Side-chain replacements in an antibody Fv against an archaeal ArnR1-like protein

The starting design is an antibody Fv that sits across a largely helical face of the ArnR1-like winged helix-turn-helix domain-containing protein from a Candidatus Bathyarchaeota archaeon. All structures and binding outcomes here are computed predictions, and none comes from an experiment.

Target: MSIEEPIMDAISRILSKLADGLDEDTVSSDNDSSKFIPILLRLGLLEIRRVGGRNVYVTSVRGKVLLEEYGSFKKSFSNIG

Starting design: VH: EVQLVESGGGLIQPGGSLRLSCAASGLTSSRNVMSWVRQAPGKGLEWVSVIFSVGLPFYADSVKGRFTISRDNSKNTLYLQMNSLRAEDTAVYYCARHPPGDLSWGQGTLVTVSS VL: DIQMTQSPSSLSASVGDRVTITCQASQDISDYLNWYQQKPGKAPKLLIYDADNLKTGVPSRFSGSGSGTDFTFTISSLQPEDIATYYCQQIYDVPLTFGQGTRLEIK

Co-folded model of the target and the binder:
């Protein structure tokens, strides 16, 4: 039995992977990515761009904000004066 | 310093609705994770919900479908819309602001659900 | 959901005693665990973050240790003002569950 990755870690990994965009074929060959793509699109965390007749999935500005915020959340606390 | 003040608590009958507010001041950024935590009288802390600045929310199973967390970043205000209230929702409700930096809690607002 | 089992549920100790409270997670949570102190009628207060980091301004008699599933919170020399209920919380994954709490009293 495998230990499941936290949902936010999975989301963070996928958003990081798609930061510079990947074509649809590369994305569909990854089972983890295909599981989360619909919800990430619905939430506006990913975008689809049409490039040369192909769909390219790329992390949106909102998705990049979430990545930074989640990273800070997981690092918990520092004294920021 | 960051300060959080909850409001909107009160006495309500089962099945009723309330909206809690949490006003935040002293924030240096709108990029923060905020949450609601509740505590039934004489009981422990129970996480209720969390929301990221982009509006992505998560909920405890006990409130999913009945409670909605939201935020208005222009007013630095966090909300909890509570519908279909039950007696077991009776608690002091705290809002909290999560890192980066200091974790801050409000002083709480009491919600009592009783006939 | 990640279950947090906190022990003991209540504890009496004398001023000057070493006090130990434990939390066990139902799965590996790395070091994503916080400890809180709550006095009656007050909001919780963060003492320890990420298992073993003392929050600035918190007295050095408080400490935390552990990673994975087993975590320990220690007060090296109990003071009268440490009467409170103590909670652990995992921040590894939603829902961000708390332990059941440990009520600490002075003998």
């Amino acid at each position: 039995m495998s230990i499941e990755e936290p949902i936010m870690d999975a989301i963070s990994r996928i958003l990081s992977k798609l930061a510079d965009g990947l074509d649809e074929d590369t994305v569909s060959s990854d089972n983890d990515s295909s599981k989360f793509i619909p919800i990430l699109l619905r939430l506006g965390l990913l975008e689809i761009r049409r490039v040369g007749g192909r769909n390219v999935y790329v992390t949106s500005v909102r998705g990049k904000v979430l990545l930074e915020e989640y990273g800070s959340f997981k690092k918990s606390f520092s004294n920021i004066g | 310093e960051v300060q959080l003040v909850e409001s909107g608590g009160g006495l309500i009958q089962p099945g009723g609705s309330l909206r809690l507010s949490c006003a935040a001041s002293g924030l240096t950024s709108s990029r923060n994770v905020m949450s609601w935590v509740r505590q039934a009288p004489g009981k422990g802390l129970e996480w209720v919900s969390v929301i990221f600045s982009v509006g992505l929310p998560f909920y405890a199973d006990s409130v999913k479908g009945r409670f909605t967390i939201s935020r208005d970043n222009s007013k630095n205000t966090l909300y909890l819309q509570m519908n279909s209230l039950r007696a077991e929702d009776t608690a002091v409700y705290y809002c909290a602001r999560h890192p980066p930096g200091d974790l801050s809690w409000g002083q709480g607002t009491l919600v009592t659900v009783s006939s | 959901d990640i279950q947090m089992t906190q022990s003991p549920s209540s504890l009496s100790a004398s001023v000057g005693d070493r006090v130990t409270i434990t939390c066990q997670a139902s799965q590996d949570i790395s070091d994503y665990l916080n400890w809180y102190q709550q006095k009656p009628g007050k909001a919780p207060k963060l003492l320890i973050y990420d298992a073993d980091n003392l929050k600035t301004g918190v007295p050095s008699r408080f400490s935390g240790s552990g990673s994975g599933t087993d975590f320990t919170f220690t007060i090296s020399s109990l003071q009268p003002e440490d009467i409170a209920t103590y909670y652990c919380q995992q921040i590894y994954d939603v829902p961000l569950t708390f332990g059941q709490g440990t009520r600490l009293e002075i003998k």

Numbering is sequential along each chain, not by an antibody scheme. Antibody residues are marked heavy or light, and unmarked ones belong to the target.

Heavy F52, V54, L56 and F58, all in CDR-H2, cover a mostly hydrophobic patch around target I7, M8, V65, L66 and Y70. Heavy S53 hydrogen-bonds to target E69, and heavy R31 forms a salt bridge with E68. Heavy V33, heavy H98 and light L96 surround target F73, while the light chain also meets P6, K74 and the loop carrying S76 and F77.

The first replacement, light N53K, likely leaves complex formation unaffected. Neither side chain at this CDR-L2 position makes steady contact with the target, so the new charge has no evident partner. The starting design remains the running best.

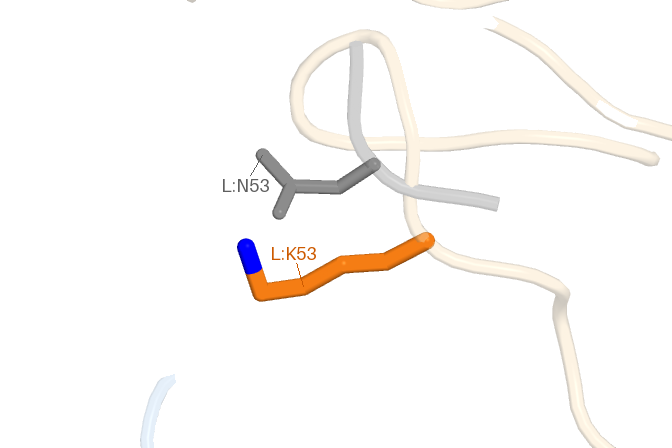
Light N53K, with the old side chain gray and the new one orange; target residues, blue in other close-ups, are too distant to be drawn. Each close-up shows one of several predicted models, with close polar atoms joined by dashes; the description keeps to bonds found in a majority of the models.

It seems from the prediction that the light Y49R variant binds about as strongly as the running best. The framework tyrosine lies against S76 and F77, whereas arginine hydrogen-bonds to the F73 backbone, and heavy P99 and light L46 lose contact with the target loop. Gain and loss may cancel, and the tyrosine stays.

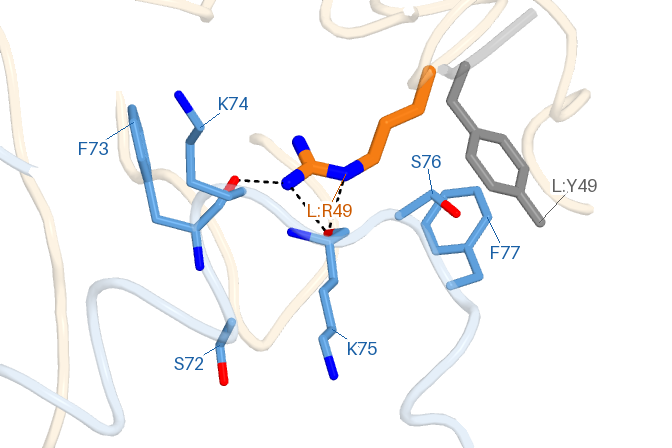
Light Y49R with target residues S72 through F77.

Computed against the running best, heavy P99W + heavy L103V is negative for binding. In CDR-H3, the proline rests on S76 and F77, and the leucine grazes F77. The variant has no reliable pose, so crowding by tryptophan is only a guess.

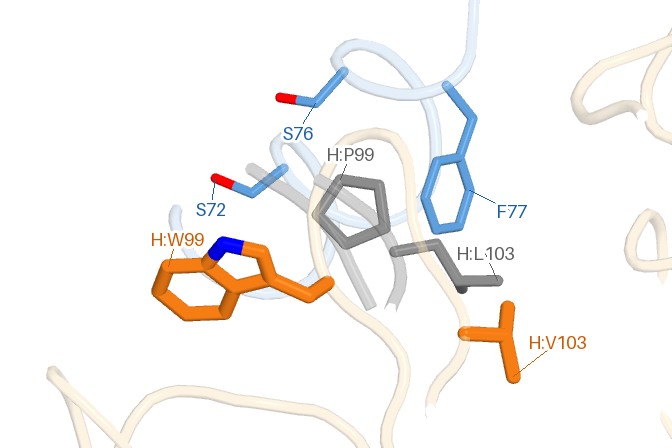
Heavy P99W + heavy L103V with target S72, S76 and F77.

The verdict on heavy V54F + heavy L103M + light D93E is reduced predicted binding. The valine nestles among L45, R62, V65 and L66, the leucine is peripheral, and the CDR-L3 aspartate touches P6 and hydrogen-bonds to the I7 backbone. This design cannot be placed with confidence, and no single replacement can be blamed.

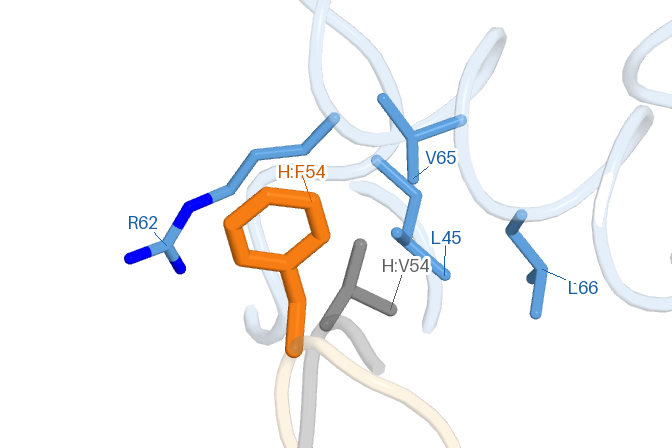
Heavy V54F with target L45, R62, V65 and L66.

For light N34L, the predicted binding outlook is positive. The CDR-L1 asparagine only brushes S76, while leucine reaches the F77 ring. That hydrophobic contact plausibly outweighs the one lost between light Y49 and S76, and this design becomes the running best.

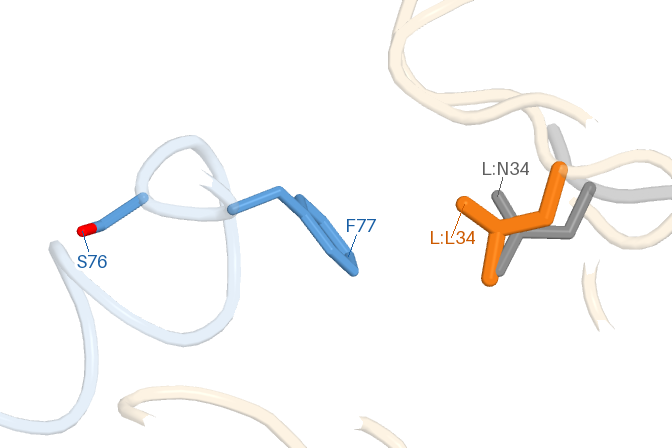
Light N34L with target S76 and F77.

Light L34R + light V94I likely favors complex formation. Arginine trades the F77 contact for a hydrogen bond to the F73 backbone, near a helix end where exposed carbonyls can suit a long, positively charged donor. In CDR-L3, the valine grazes I7 and the isoleucine has no steady contact. Arginine looks the likelier contributor, though the two are not separated, and both are carried forward.

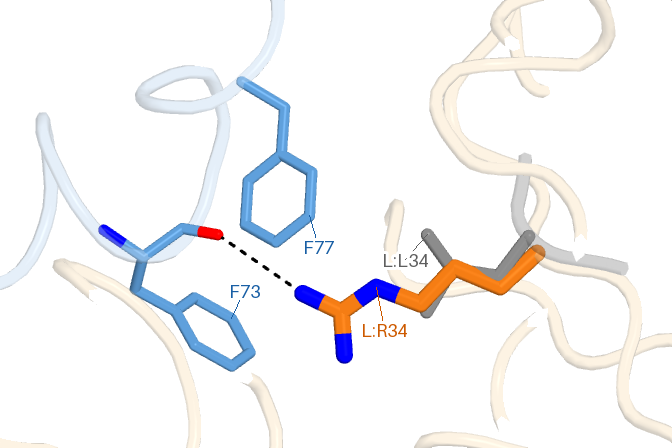
Light L34R with target F73 and F77.

As modelled, heavy H98F + light I91T seems to bind less strongly than the running best. Either ring at heavy 98 lies against F73. In CDR-L3, the isoleucine skims F73 and K74, but threonine skims only K74. Thinner cover over F73 may matter, although either replacement could be responsible.

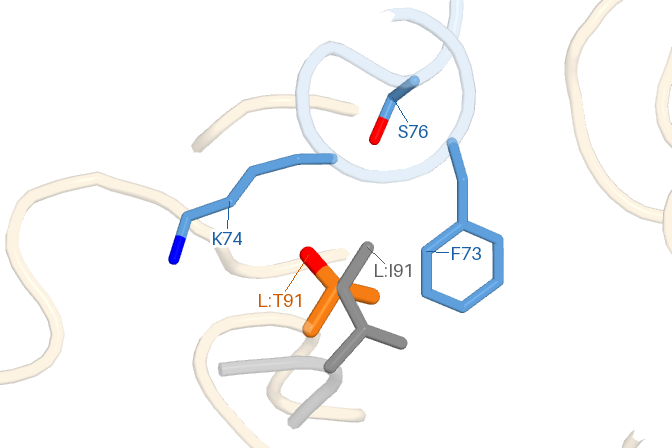
Light I91T with target F73, K74 and S76.

Against the running best, heavy F52Y + heavy S53V + light Y49I computes as strongly negative for binding. No dependable pose emerges, so only the old contacts offer clues. Tyrosine adds a hydroxyl to a ring lodged among M8, L66, E69 and Y70, valine removes the hydroxyl that bonds to E69, and isoleucine replaces a ring beside F77. Any of these could contribute.

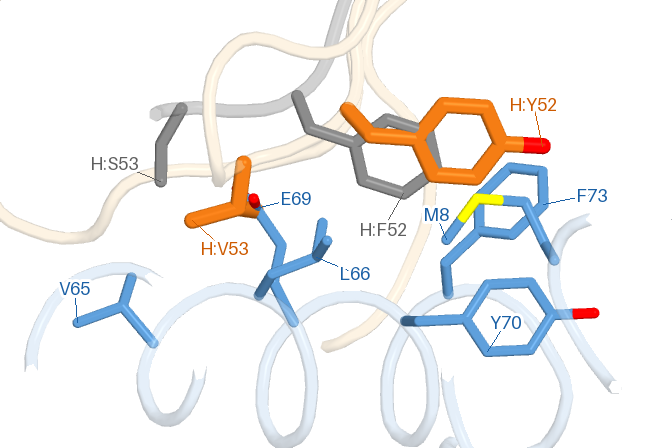
Heavy F52Y + heavy S53V laid onto the earlier design's pose, with target M8, L66, E69 and Y70.

The predicted verdict on light I91T alone is reduced binding. Threonine again gives up the faint F73 contact, and a new contact between light D50 and K75 does not compensate. This replacement could account for the earlier loss alongside heavy H98F, and it suggests a preference for a hydrophobic side chain here.

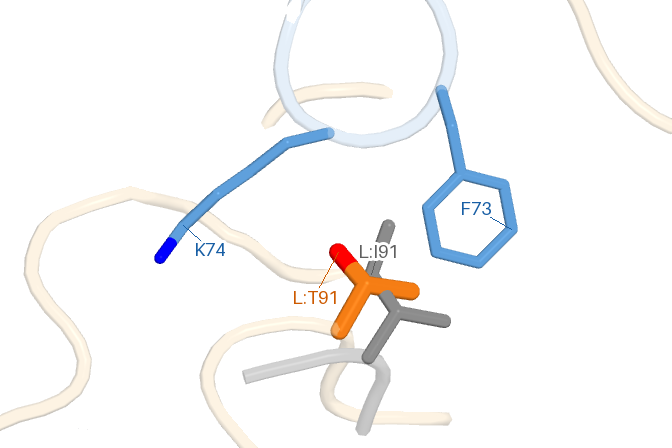
Light I91T with target F73 and K74.

Light Y32W + light Y49F has a negative predicted binding outlook. The CDR-L1 tryptophan keeps K74 and adds K75, phenylalanine keeps F77, and light I91 gains a backbone hydrogen bond to K74. These contacts do not explain the decline.

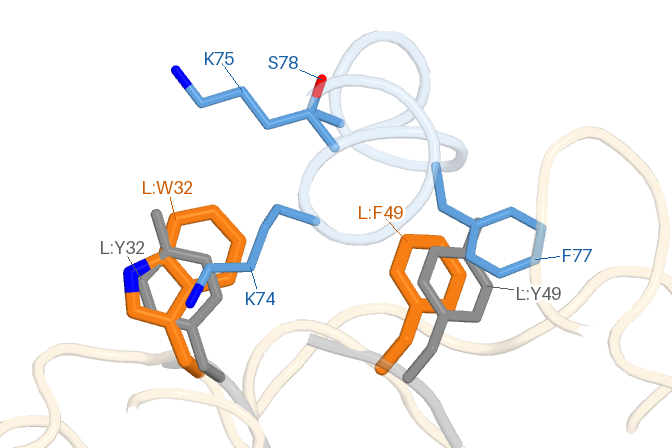
Light Y32W + light Y49F with target K74, K75, F77 and S78.

Heavy F52L likely disfavors complex formation by a wide margin. Phenylalanine spans M8, L66, E69 and Y70, whereas leucine meets E4, I7 and M8 with the antibody in a different pose. The broad aromatic ring appears to help set how the Fv sits, a job that hydrophobicity alone does not do.

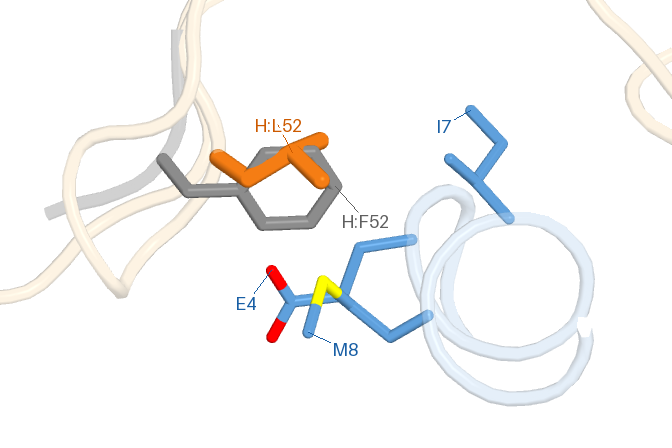
Heavy F52L with target E4, I7 and M8, the old binder laid onto the new pose.

It seems from the model that heavy G101L + light R34Y binds less strongly than the running best. The CDR-H3 leucine, like the glycine, only skirts F77. Tyrosine hydrogen-bonds to S76 instead of the F73 backbone, and heavy P99 lets go of F77. Losing arginine's bond or glycine's flexibility could explain the cost.

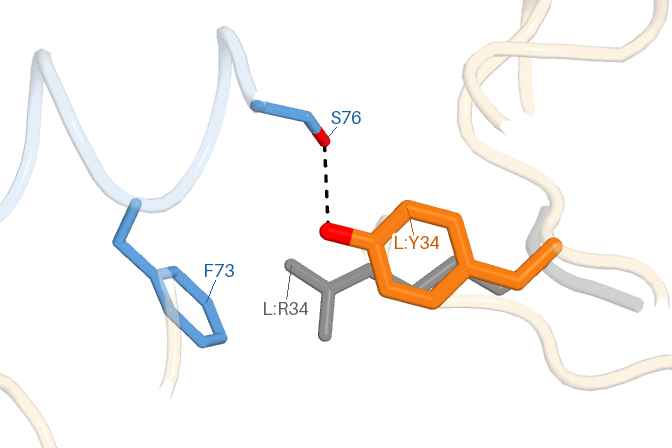
Light R34Y with target F73 and S76.

Computed against the running best, heavy V54W + light Y32I is sharply negative for binding. Tryptophan touches L45 and R62 but gives up valine's contacts with V65 and L66 and its backbone hydrogen bond to R62. The salt bridge from heavy R31 to E68 also goes, while isoleucine retains K74. Excess bulk at heavy 54 is a plausible cause, though not an isolated one.

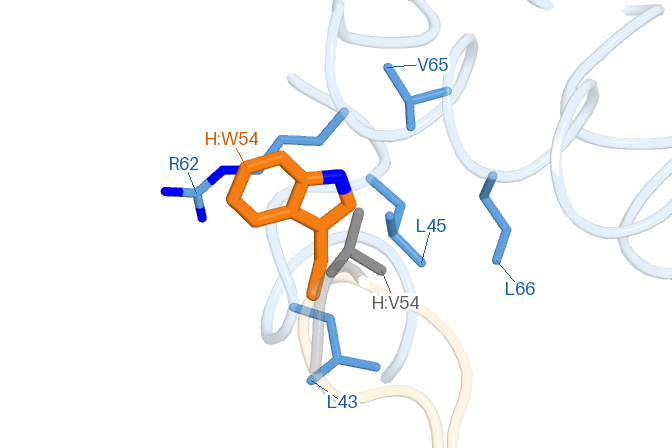
Heavy V54W with target L43, L45, R62, V65 and L66.

The verdict on light D93V is essentially unchanged predicted binding. Both side chains lean on P6. Light I94 gains M8, while light Y92 loses P6 and both heavy P99 and light L46 lose F77. The charge appears dispensable, but the running best keeps its aspartate.

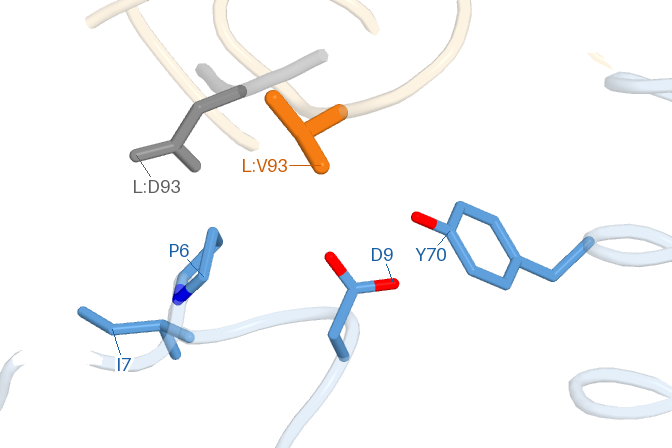
Light D93V with target P6, I7, D9 and Y70.

For heavy V33L + light Y49G + light Y92M, the computed binding outlook is positive. The CDR-H1 leucine keeps valine's partners, E69 and F73. Glycine nearly abandons F77, and the CDR-L3 methionine loses P6 but holds the backbone hydrogen bond to K74. Meanwhile light D50 reaches K75, light K55 reaches F77 and light I91 gains a backbone hydrogen bond to K74. Removing two tyrosines may let the light chain settle differently, and all three replacements enter the running best.

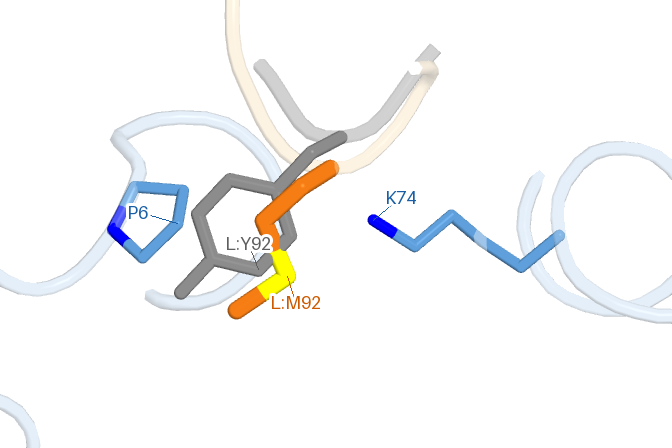
Light Y92M with target P6 and K74.

The reversion heavy L33V likely disfavors complex formation, which isolates a benefit from the leucine. Valine still touches E69 and F73, heavy N32 gains a backbone hydrogen bond to E69, and heavy V54 reaches L45. However, light I91 loses its F73 contact and its bond to K74. The longer leucine may hold the target helix better against the light chain.

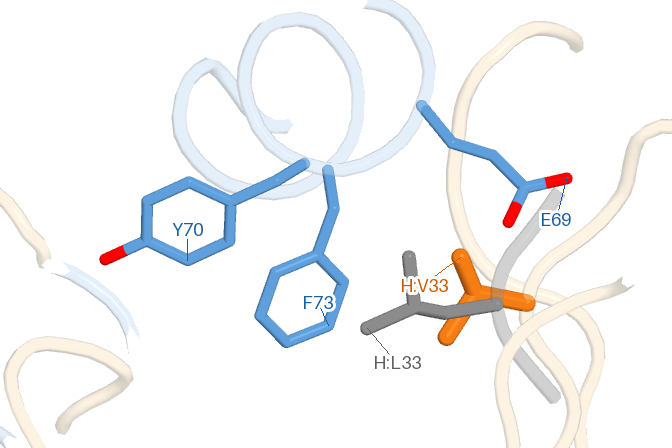
Heavy L33V with target E69, Y70 and F73.

In the prediction, light R34N + light D93V seems to bind far less strongly than the running best. Asparagine bonds to S76 instead of the F73 backbone, while valine keeps P6. Light I91 loses its bond to K74, light I94 loses I7 and heavy R31 loses E69, although heavy F52 gains E69 and heavy L56 gains L43. Since light D93V alone is neutral in an earlier background, losing arginine is the likelier cause.

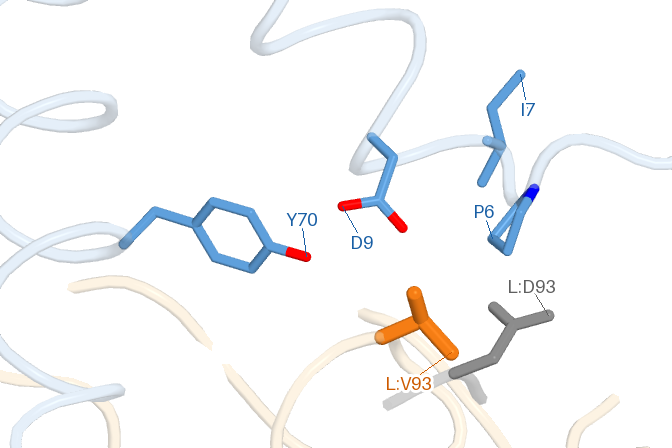
Light D93V with target P6, I7, D9 and Y70.

The best design overall is the start with heavy V33L + light N34R + light Y49G + light Y92M + light V94I. It is predicted to bind far better than the start, with a confidently modelled interface.

Final design: VH: EVQLVESGGGLIQPGGSLRLSCAASGLTSSRNLMSWVRQAPGKGLEWVSVIFSVGLPFYADSVKGRFTISRDNSKNTLYLQMNSLRAEDTAVYYCARHPPGDLSWGQGTLVTVSS VL: DIQMTQSPSSLSASVGDRVTITCQASQDISDYLRWYQQKPGKAPKLLIGDADNLKTGVPSRFSGSGSGTDFTFTISSLQPEDIATYYCQQIMDIPLTFGQGTRLEIK

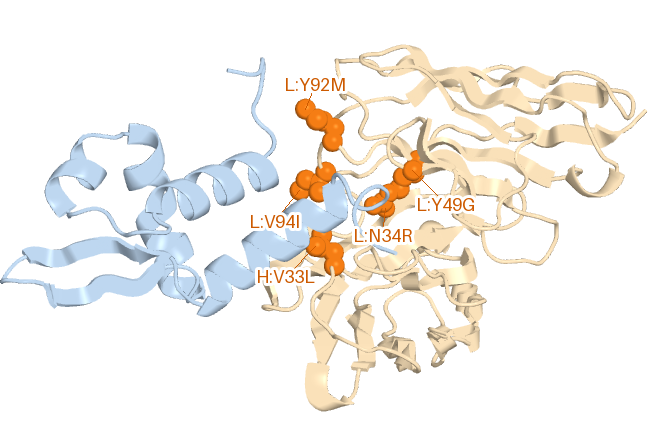
The final complex, with the target pale blue, the binder pale orange and side chains that differ from the start as orange spheres.

The predictions favor a binder that covers the hydrophobic patch around M8 and L66 and encloses F73 from both chains. On the heavy side, that means phenylalanine at 52 and leucine at 33, probably with a small hydrogen-bond donor at 53 and a compact hydrophobic residue at 54. On the light side, it means isoleucine rather than threonine at 91 and, by inference from paired replacements, arginine at 34 to reach the F73 backbone. Light 49, 53 and 93 tolerate some change. The predictions argue against removing the ring at heavy 52 and, less certainly, against large aromatics at heavy 54 or 99 and side chains at light 34 that bond to S76 instead. Extra contacts alone do not ensure better predicted binding.